# Design review: an antibody Fv against an ArnR1-like winged helix domain

A phenylalanine on one of the target's helices is the landmark of this site, with an acidic strand to one side and a helical surface bearing leucines and an arginine to the other. The target is an ArnR1-like winged helix-turn-helix domain-containing protein from unclassified Nitrososphaerota.

Target sequence: MVHNNATVTDTLAIILASATGKGVSDKEIMSRTHLSYNYLLRYLTVLFQNVLIEYDESTNLLTTSEKGKRLLVTCKEIRKFIH

Starting Fv: VH: EVQLQESGPSLVKPSQTLSLTCSVTGDSITSGYWSWIRKFPGNKLEYMGYILTDGRAYYHPSLKSRISITRDTSKNQYYLQLNSVTTEDTATYYCARLTEPYWGQGTSVTVSS VL: DIVLTQSPATLSVTPGDSVSLSCRASQSEEIEVHWYQQKSHESPRLLIKYTSTLESGIPSRFSGSGSGTDFTLSINSVETEDFGMYFCQQLLYYLYTFGGGTKLEIK

All structures here are computed rather than measured, as is every verdict on whether binding rises, falls or holds. Numbering runs sequentially along each chain and follows no antibody scheme. Binder residues carry the prefix VH or VL, and residues without one belong to the target.

In the starting model, VH Y33, VH Y50, VH L52, VH L98, VL Y94 and VL Y96 surround target F48. CDR-H2 faces E54 and D56 on the strand, while VL reaches along the helix to N38, L41 and R42. Each design is built on the best one so far, called the working design, and compared with it.

## 1. VH I29V

Binding after VH I29V is predicted to be about the same. The replacement trims one carbon from a CDR-H1 residue, and neither isoleucine nor valine keeps a steady contact with the target. The loop probably accepts either branched side chain. The starting Fv remains the working design.

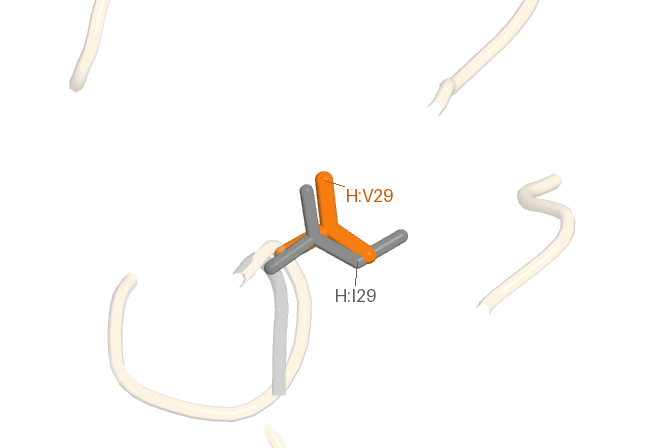
VH I29V has no target residue near enough to draw; close-ups show the old side chain in gray, the new one in orange and target residues in blue. The close-ups each come from a single predicted structure, whose polar contacts are dashed; the description keeps to bonds found in a majority of the models.

## 2. VL E30D

The binder bearing VL E30D is predicted to perform like the working design. In CDR-L1, the glutamate rests against target N38 and forms a salt bridge with R42. The shorter aspartate gives up N38 but keeps the salt bridge, which may be why the difference is negligible. The replacement is not carried forward.

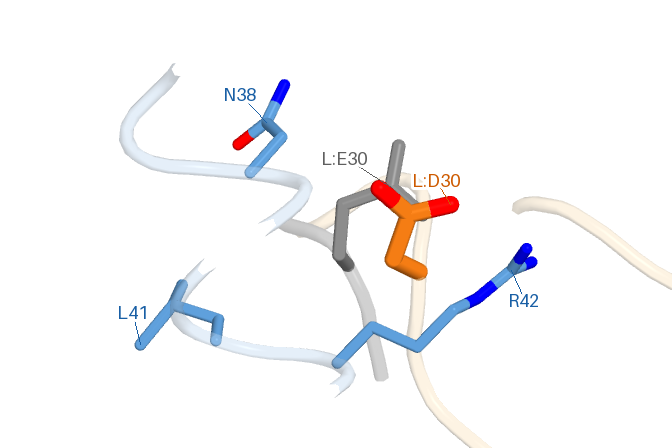
VL E30D beside target N38, L41 and R42.

## 3. VL E30D + VL Y94F

Binding to the target under VL E30D + VL Y94F is predicted to be impaired. Beforehand, VL E30 pairs with R42, and VL Y94 in CDR-L3 lies against F48 and Y55. The variant cannot be placed reliably, so its contacts are unknown. Since the aspartate alone is tolerated, suspicion falls on the loss of the tyrosine hydroxyl or on the combination, although the model shows no hydrogen bond from that hydroxyl to the target. Neither replacement is kept.

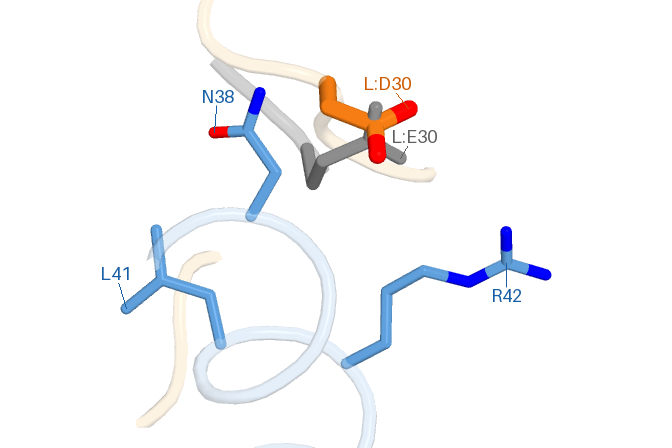
VL E30D, one replacement of the pair, with target N38, L41 and R42.

## 4. VH D54E + VL Y94T

Binding after VH D54E + VL Y94T is predicted to be far weaker, and the pair is dropped. VH D54 in CDR-H2 sits near the like charge of target E54, and glutamate retains that charge on a longer arm. Threonine removes the ring that VL Y94 lays against F48 and Y55. Either could hurt, but the two arrive together and yield no dependable model of the complex.

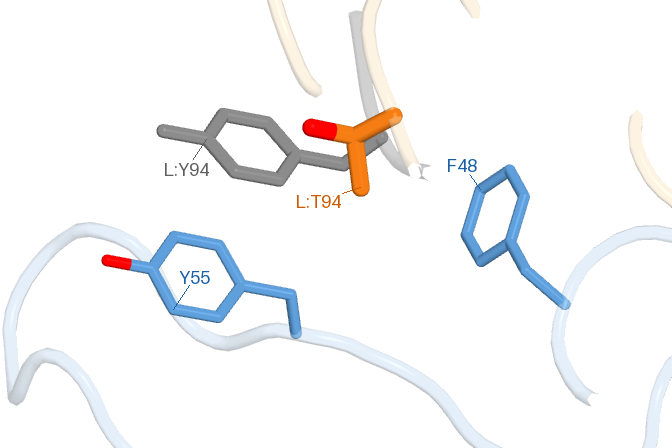
VL Y94T with target F48 and Y55.

## 5. VL Y96Q

The binder bearing VL Y96Q is predicted to fall far short of the working design. This CDR-L3 tyrosine both touches F48 and hydrogen-bonds to Q49. Glutamine can hydrogen-bond in principle, but it offers no broad aromatic face to a phenylalanine. That loss is a plausible cause, though the variant's position on the target is unresolved. The tyrosine stays.

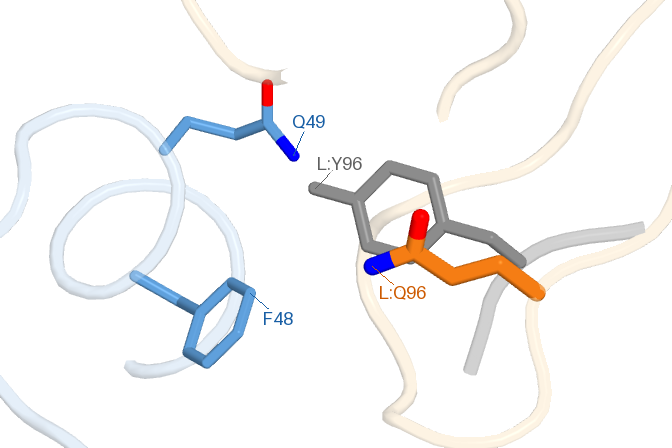
VL Y96Q laid onto the earlier design's pose, with target F48 and Q49.

## 6. VL Y94L

Predicted binding to the target under VL Y94L is severely impaired. Leucine keeps the position hydrophobic but replaces the flat ring beside F48 and Y55 with a shorter, branched group, and no trustworthy bound structure emerges. Phenylalanine and threonine here also appear in poorer designs, each with a second replacement. Together they suggest that this arrangement prefers the whole tyrosine, which is retained.

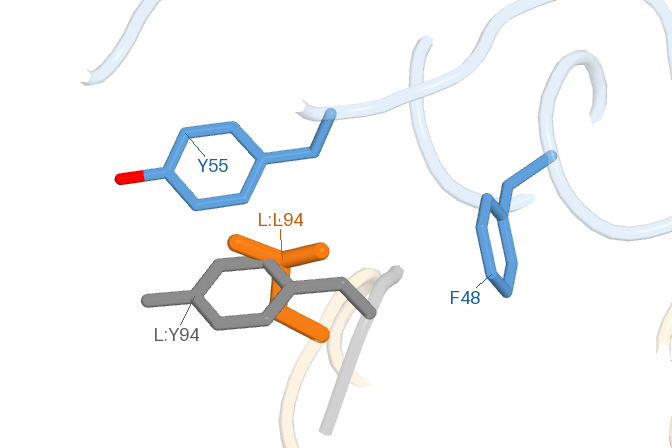
VL Y94L with target F48 and Y55.

## 7. VH G32Y + VH Y58D

Binding after VH G32Y + VH Y58D is computed to be much weaker. VH G32 in CDR-H1 only grazes V51, and VH Y58 in CDR-H2 leans on E57. A tyrosine may not fit where glycine sits, and an aspartate would bring negative charge toward an acidic loop. Without a settled structure or separate tests, neither explanation can be preferred. Both replacements are discarded.

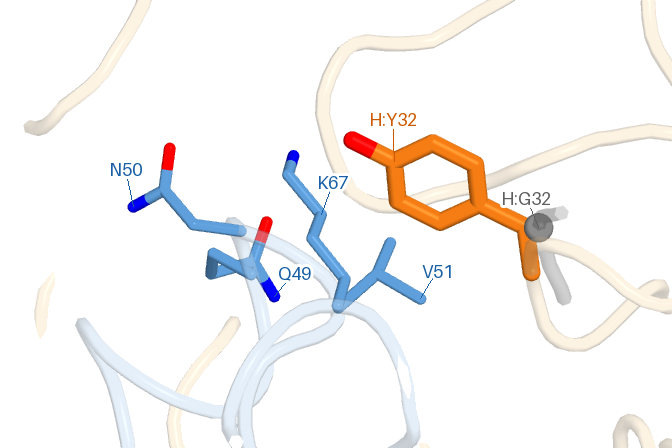
VH G32Y laid onto the earlier design's pose, with target Q49, N50, V51 and K67.

## 8. VH L98M

The binder bearing VH L98M is predicted to underperform the working design by a wide margin. This CDR-H3 leucine is part of the enclosure around F48. Methionine is also hydrophobic, but it is longer and more flexible, so shape may matter here. The variant has no reliable contacts to explain so large an effect. Leucine stays.

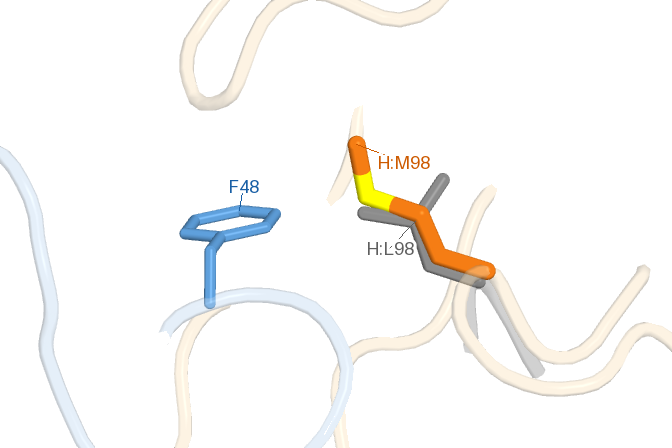
VH L98M next to target F48.

## 9. VH L52V

Binding to the target under VH L52V is predicted to be improved. Leucine at this CDR-H2 position touches both F48 and E54, whereas valine touches only E54. Around it, VH Y50 gains a hydrogen bond to the backbone of Y55, and VH Y58 gains one to E54.

There are costs: VH T53 loses its hold on E54, VH R56 no longer lies against D56, and VH D54 comes near another acid, E66. The smaller side chain may let the loop settle against the strand, with the new hydrogen bonds outweighing these losses. VH L52V enters the working design.

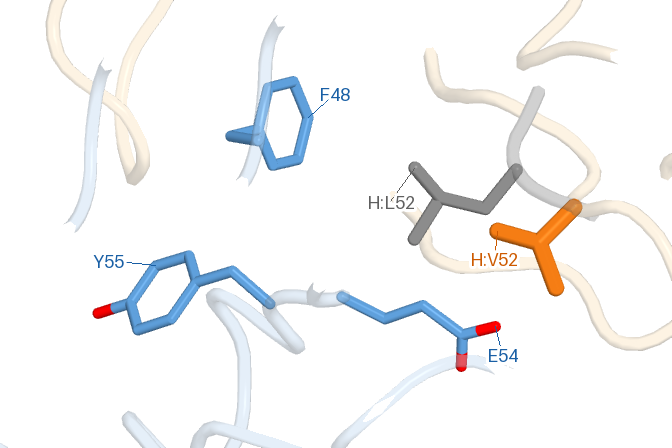
VH L52V with target F48, E54 and Y55.

## 10. VH Y50I + VL E30H

Binding after VH Y50I + VL E30H is expected to be far weaker. VH Y50 now touches F48 and bonds to the backbone of Y55, and isoleucine has neither its ring nor its hydroxyl. Histidine removes the negative charge of VL E30 beside N38 and R42. The variant's placement is uncertain, and the loss cannot be assigned to either replacement. The working design is unchanged.

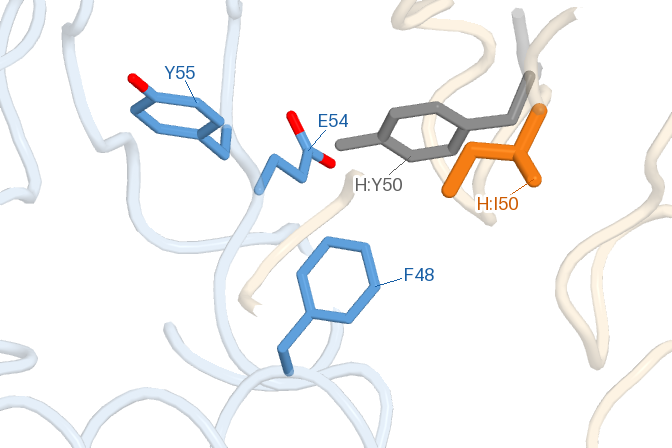
VH Y50I laid onto the earlier design's pose, with target F48, E54 and Y55.

## 11. VL E30W

The binder bearing VL E30W is predicted to do far worse than the working design. The glutamate lies against N38 and R42, while the tryptophan variant finds no convincing bound position. Given the earlier tolerance of aspartate, this polar, positively charged patch seems to suit a modest acidic side chain better than a bulky neutral one. Glutamate is retained.

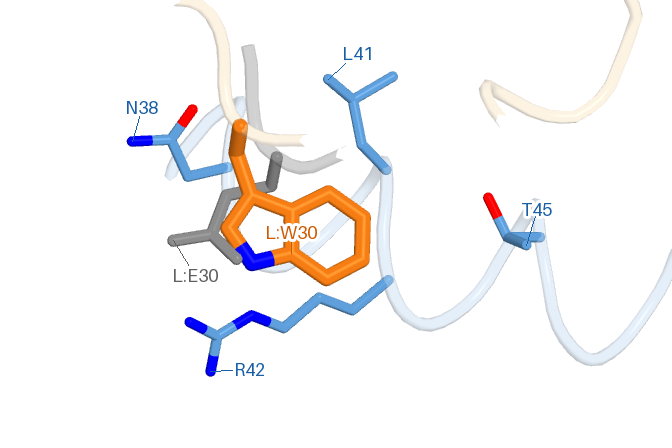
VL E30W with target N38, L41, R42 and T45.

## 12. VL Y96D

Modelled binding to the target under VL Y96D is greatly impaired. In the working design, VL Y96 still touches F48, although it no longer bonds to Q49. The variant's contacts cannot be read, but aspartate would put a charge beside a nonpolar ring. As with glutamine, the likely problem is lost hydrophobic cover for F48. The replacement is set aside.

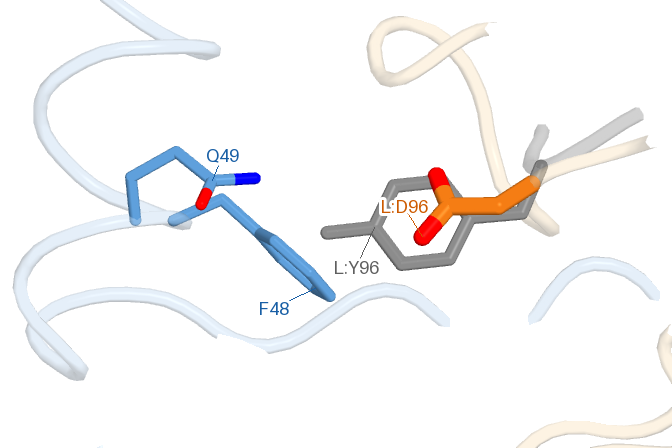
VL Y96D laid onto the earlier design's pose, with target F48 and Q49.

## 13. VH R56D

Binding after VH R56D is predicted to be much weaker. The CDR-H2 arginine forms a salt bridge with target E54. Reversing its charge would turn that attraction into repulsion, in a loop that already carries VH D54. This reading rests on the old contacts, since the new complex is poorly defined. Arginine stays.

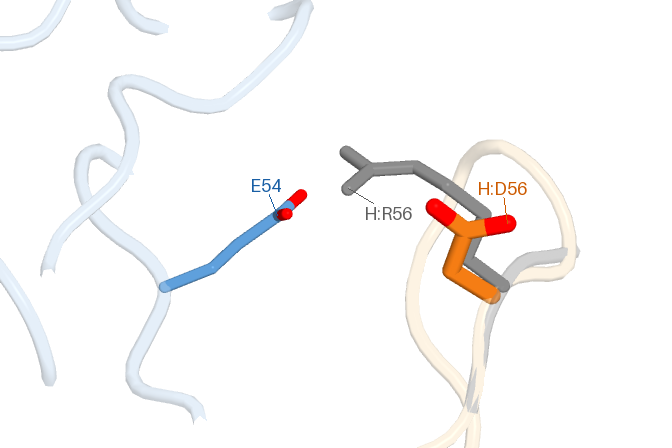
VH R56D laid onto the earlier design's pose, with target E54.

## 14. VH D54L

The binder bearing VH D54L is predicted to underperform the working design. Locally the exchange looks attractive: an aspartate close to target E54 and E66 becomes a leucine that touches E54 and T63 and bonds to E54 through its backbone. VH T53 also gains hydrogen bonds to E54, and VH R56 regains contact with D56.

However, the salt bridge from VH R56 to E54 disappears, along with the hydrogen bonds from VH Y50 to Y55 and from VH Y58 to E54. That network is apparently worth more than the relief of repulsion. The replacement is not kept.

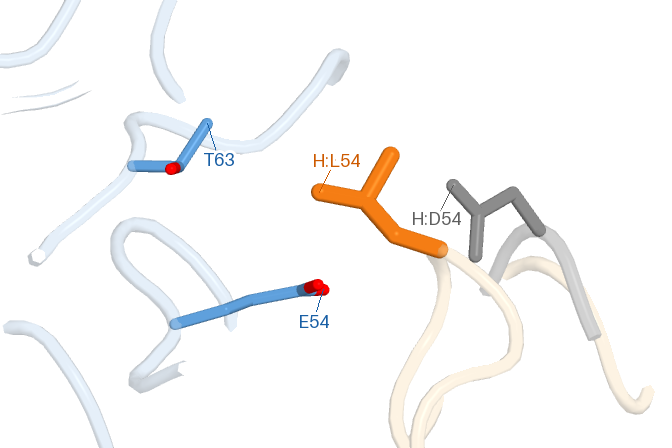
VH D54L with target E54 and T63, the old binder laid onto the new pose.

## 15. VL Y93P

Binding to the target under VL Y93P is predicted to be greatly improved. The CDR-L3 tyrosine hydrogen-bonds to D26 and touches L41, L44, F48, Y55 and L62. Proline touches only F48, so its own contacts do not explain the gain.

The wider interface shifts. VH Y33 gains contact with I53, VH T53 with V51 and VL E29 with Y37. VH Y50 leaves F48, and VH D54 is no longer close to the like charges of E54 and E66. Proline restricts the backbone and takes up less room, which may reshape the loop and let the whole Fv seat better. VL Y93P joins the working design.

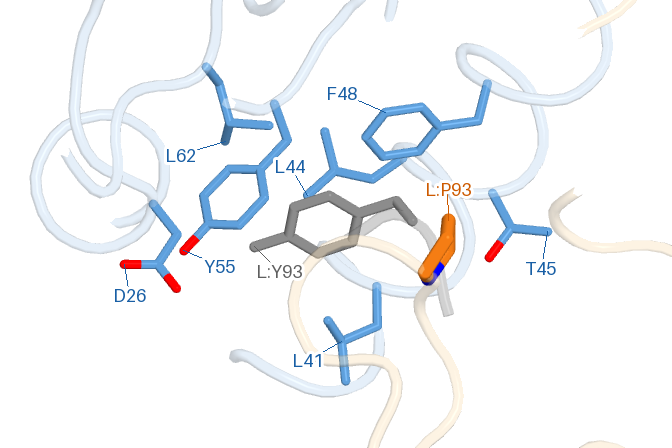
VL Y93P with target D26, L41, L44, T45, F48, Y55 and L62.

## 16. VH R56L

Binding after VH R56L is computed to be far weaker. Arginine's salt bridge to target E54 gives way to a glancing touch from leucine, and VH D54 is again close to that acid. Since a neutral replacement fares badly just as an acidic one does, the positive charge itself appears important, perhaps also as a counterweight to VH D54. Arginine is kept.

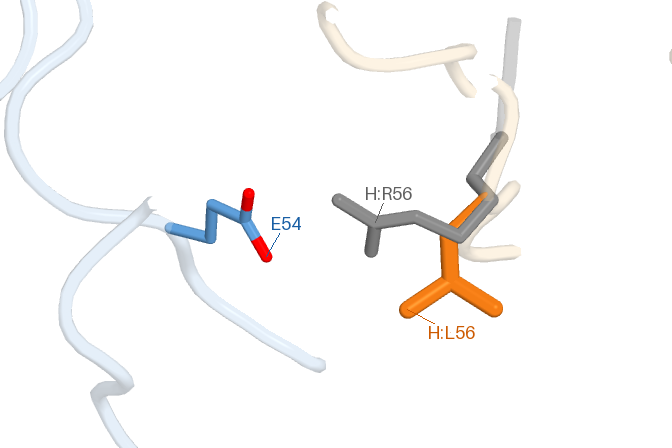
VH R56L beside target E54.

## 17. VH S31H + VL L91Y

The binder bearing VH S31H + VL L91Y is expected to perform much like the working design. In CDR-H1, serine brushes V51, and histidine only brushes Q49 and V51. In CDR-L3, leucine touches L41 and R42, while tyrosine keeps L41 and hydrogen-bonds to T45.

Elsewhere, contacts form between VH L98 and F48, VH T99 and Q49, and VL P93 and L44. Meanwhile VH K64 loses contact with S58, and VL E29 and VL I31 with Y37. The gains and losses seem to cancel, and neither replacement is adopted.

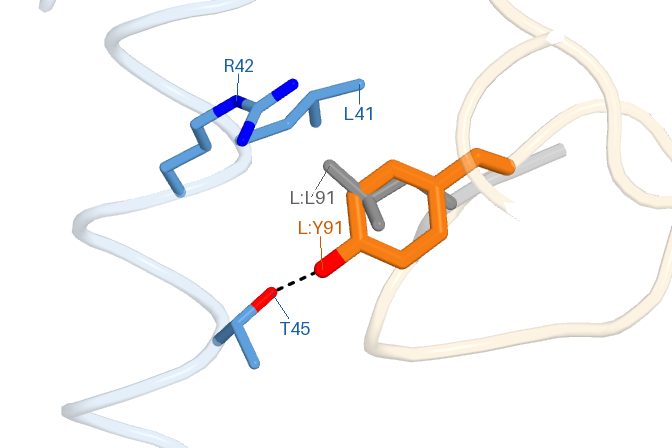
VL L91Y with target L41, R42 and T45.

## 18. VH R97K + VH T99V

Binding to the target under VH R97K + VH T99V is predicted to be improved. Both lie in CDR-H3, where neither VH R97 nor its lysine replacement steadily touches the target. VH T99 touches F48 and bonds to Q49 through its backbone. Valine, with a methyl in place of the hydroxyl, keeps both interactions and also rests against Q49.

Farther away, framework residue VH Y47 gains a hydrogen bond to E57, VL E32 meets R42, and VL L91 takes over contact with L44 from VL L92. Valine has the visible local effect, but lysine could influence the loop's shape, so neither can be credited alone. Both are carried forward.

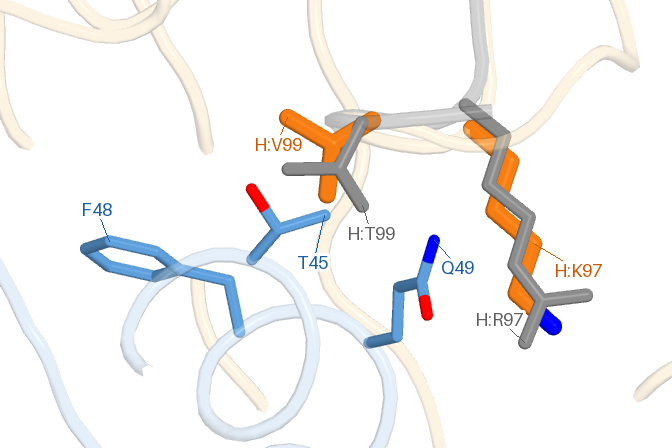
VH R97K + VH T99V with target T45, F48 and Q49.

## The resulting design and what the target wants

The best design overall carries VH L52V + VH R97K + VH T99V + VL Y93P. It is predicted to bind far better than the starting Fv, and its interface is modelled with confidence.

Final Fv: VH: EVQLQESGPSLVKPSQTLSLTCSVTGDSITSGYWSWIRKFPGNKLEYMGYIVTDGRAYYHPSLKSRISITRDTSKNQYYLQLNSVTTEDTATYYCAKLVEPYWGQGTSVTVSS VL: DIVLTQSPATLSVTPGDSVSLSCRASQSEEIEVHWYQQKSHESPRLLIKYTSTLESGIPSRFSGSGSGTDFTLSINSVETEDFGMYFCQQLLPYLYTFGGGTKLEIK

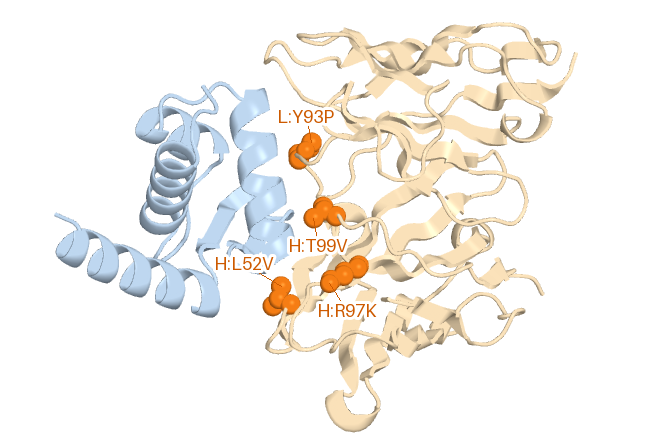
The whole final complex, with the target in pale blue, the binder in pale orange and side chains that differ from the start as orange spheres.

Around target F48, the predictions favor aromatic and branched hydrophobic side chains, supplied in the final model by VH Y33, VH V99, VL L91 and VL L95. They also favor keeping VL Y94, VL Y96 and VH L98. The evidence for those residues comes from earlier poses, however, and none touches F48 in the final one.

Along the acidic strand, they favor a positive charge at VH R56 to pair with E54, tyrosines at VH Y50 and VH Y58 to bond to the Y55 backbone and to E54, and the compact VH V52. Along the helix, they favor VL P93, with VL L91 and VL L92 against L41, and an acidic CDR-L1 near R42, whose final salt bridge comes from VL E32.

The predictions argue against removing the charge of VH R56, putting a bulky ring in place of VL E30, or exchanging the CDR-L3 tyrosines for smaller aliphatic or polar residues. They also disfavor easing the repulsion at VH D54 when doing so costs the neighboring salt bridge and hydrogen bonds to the strand.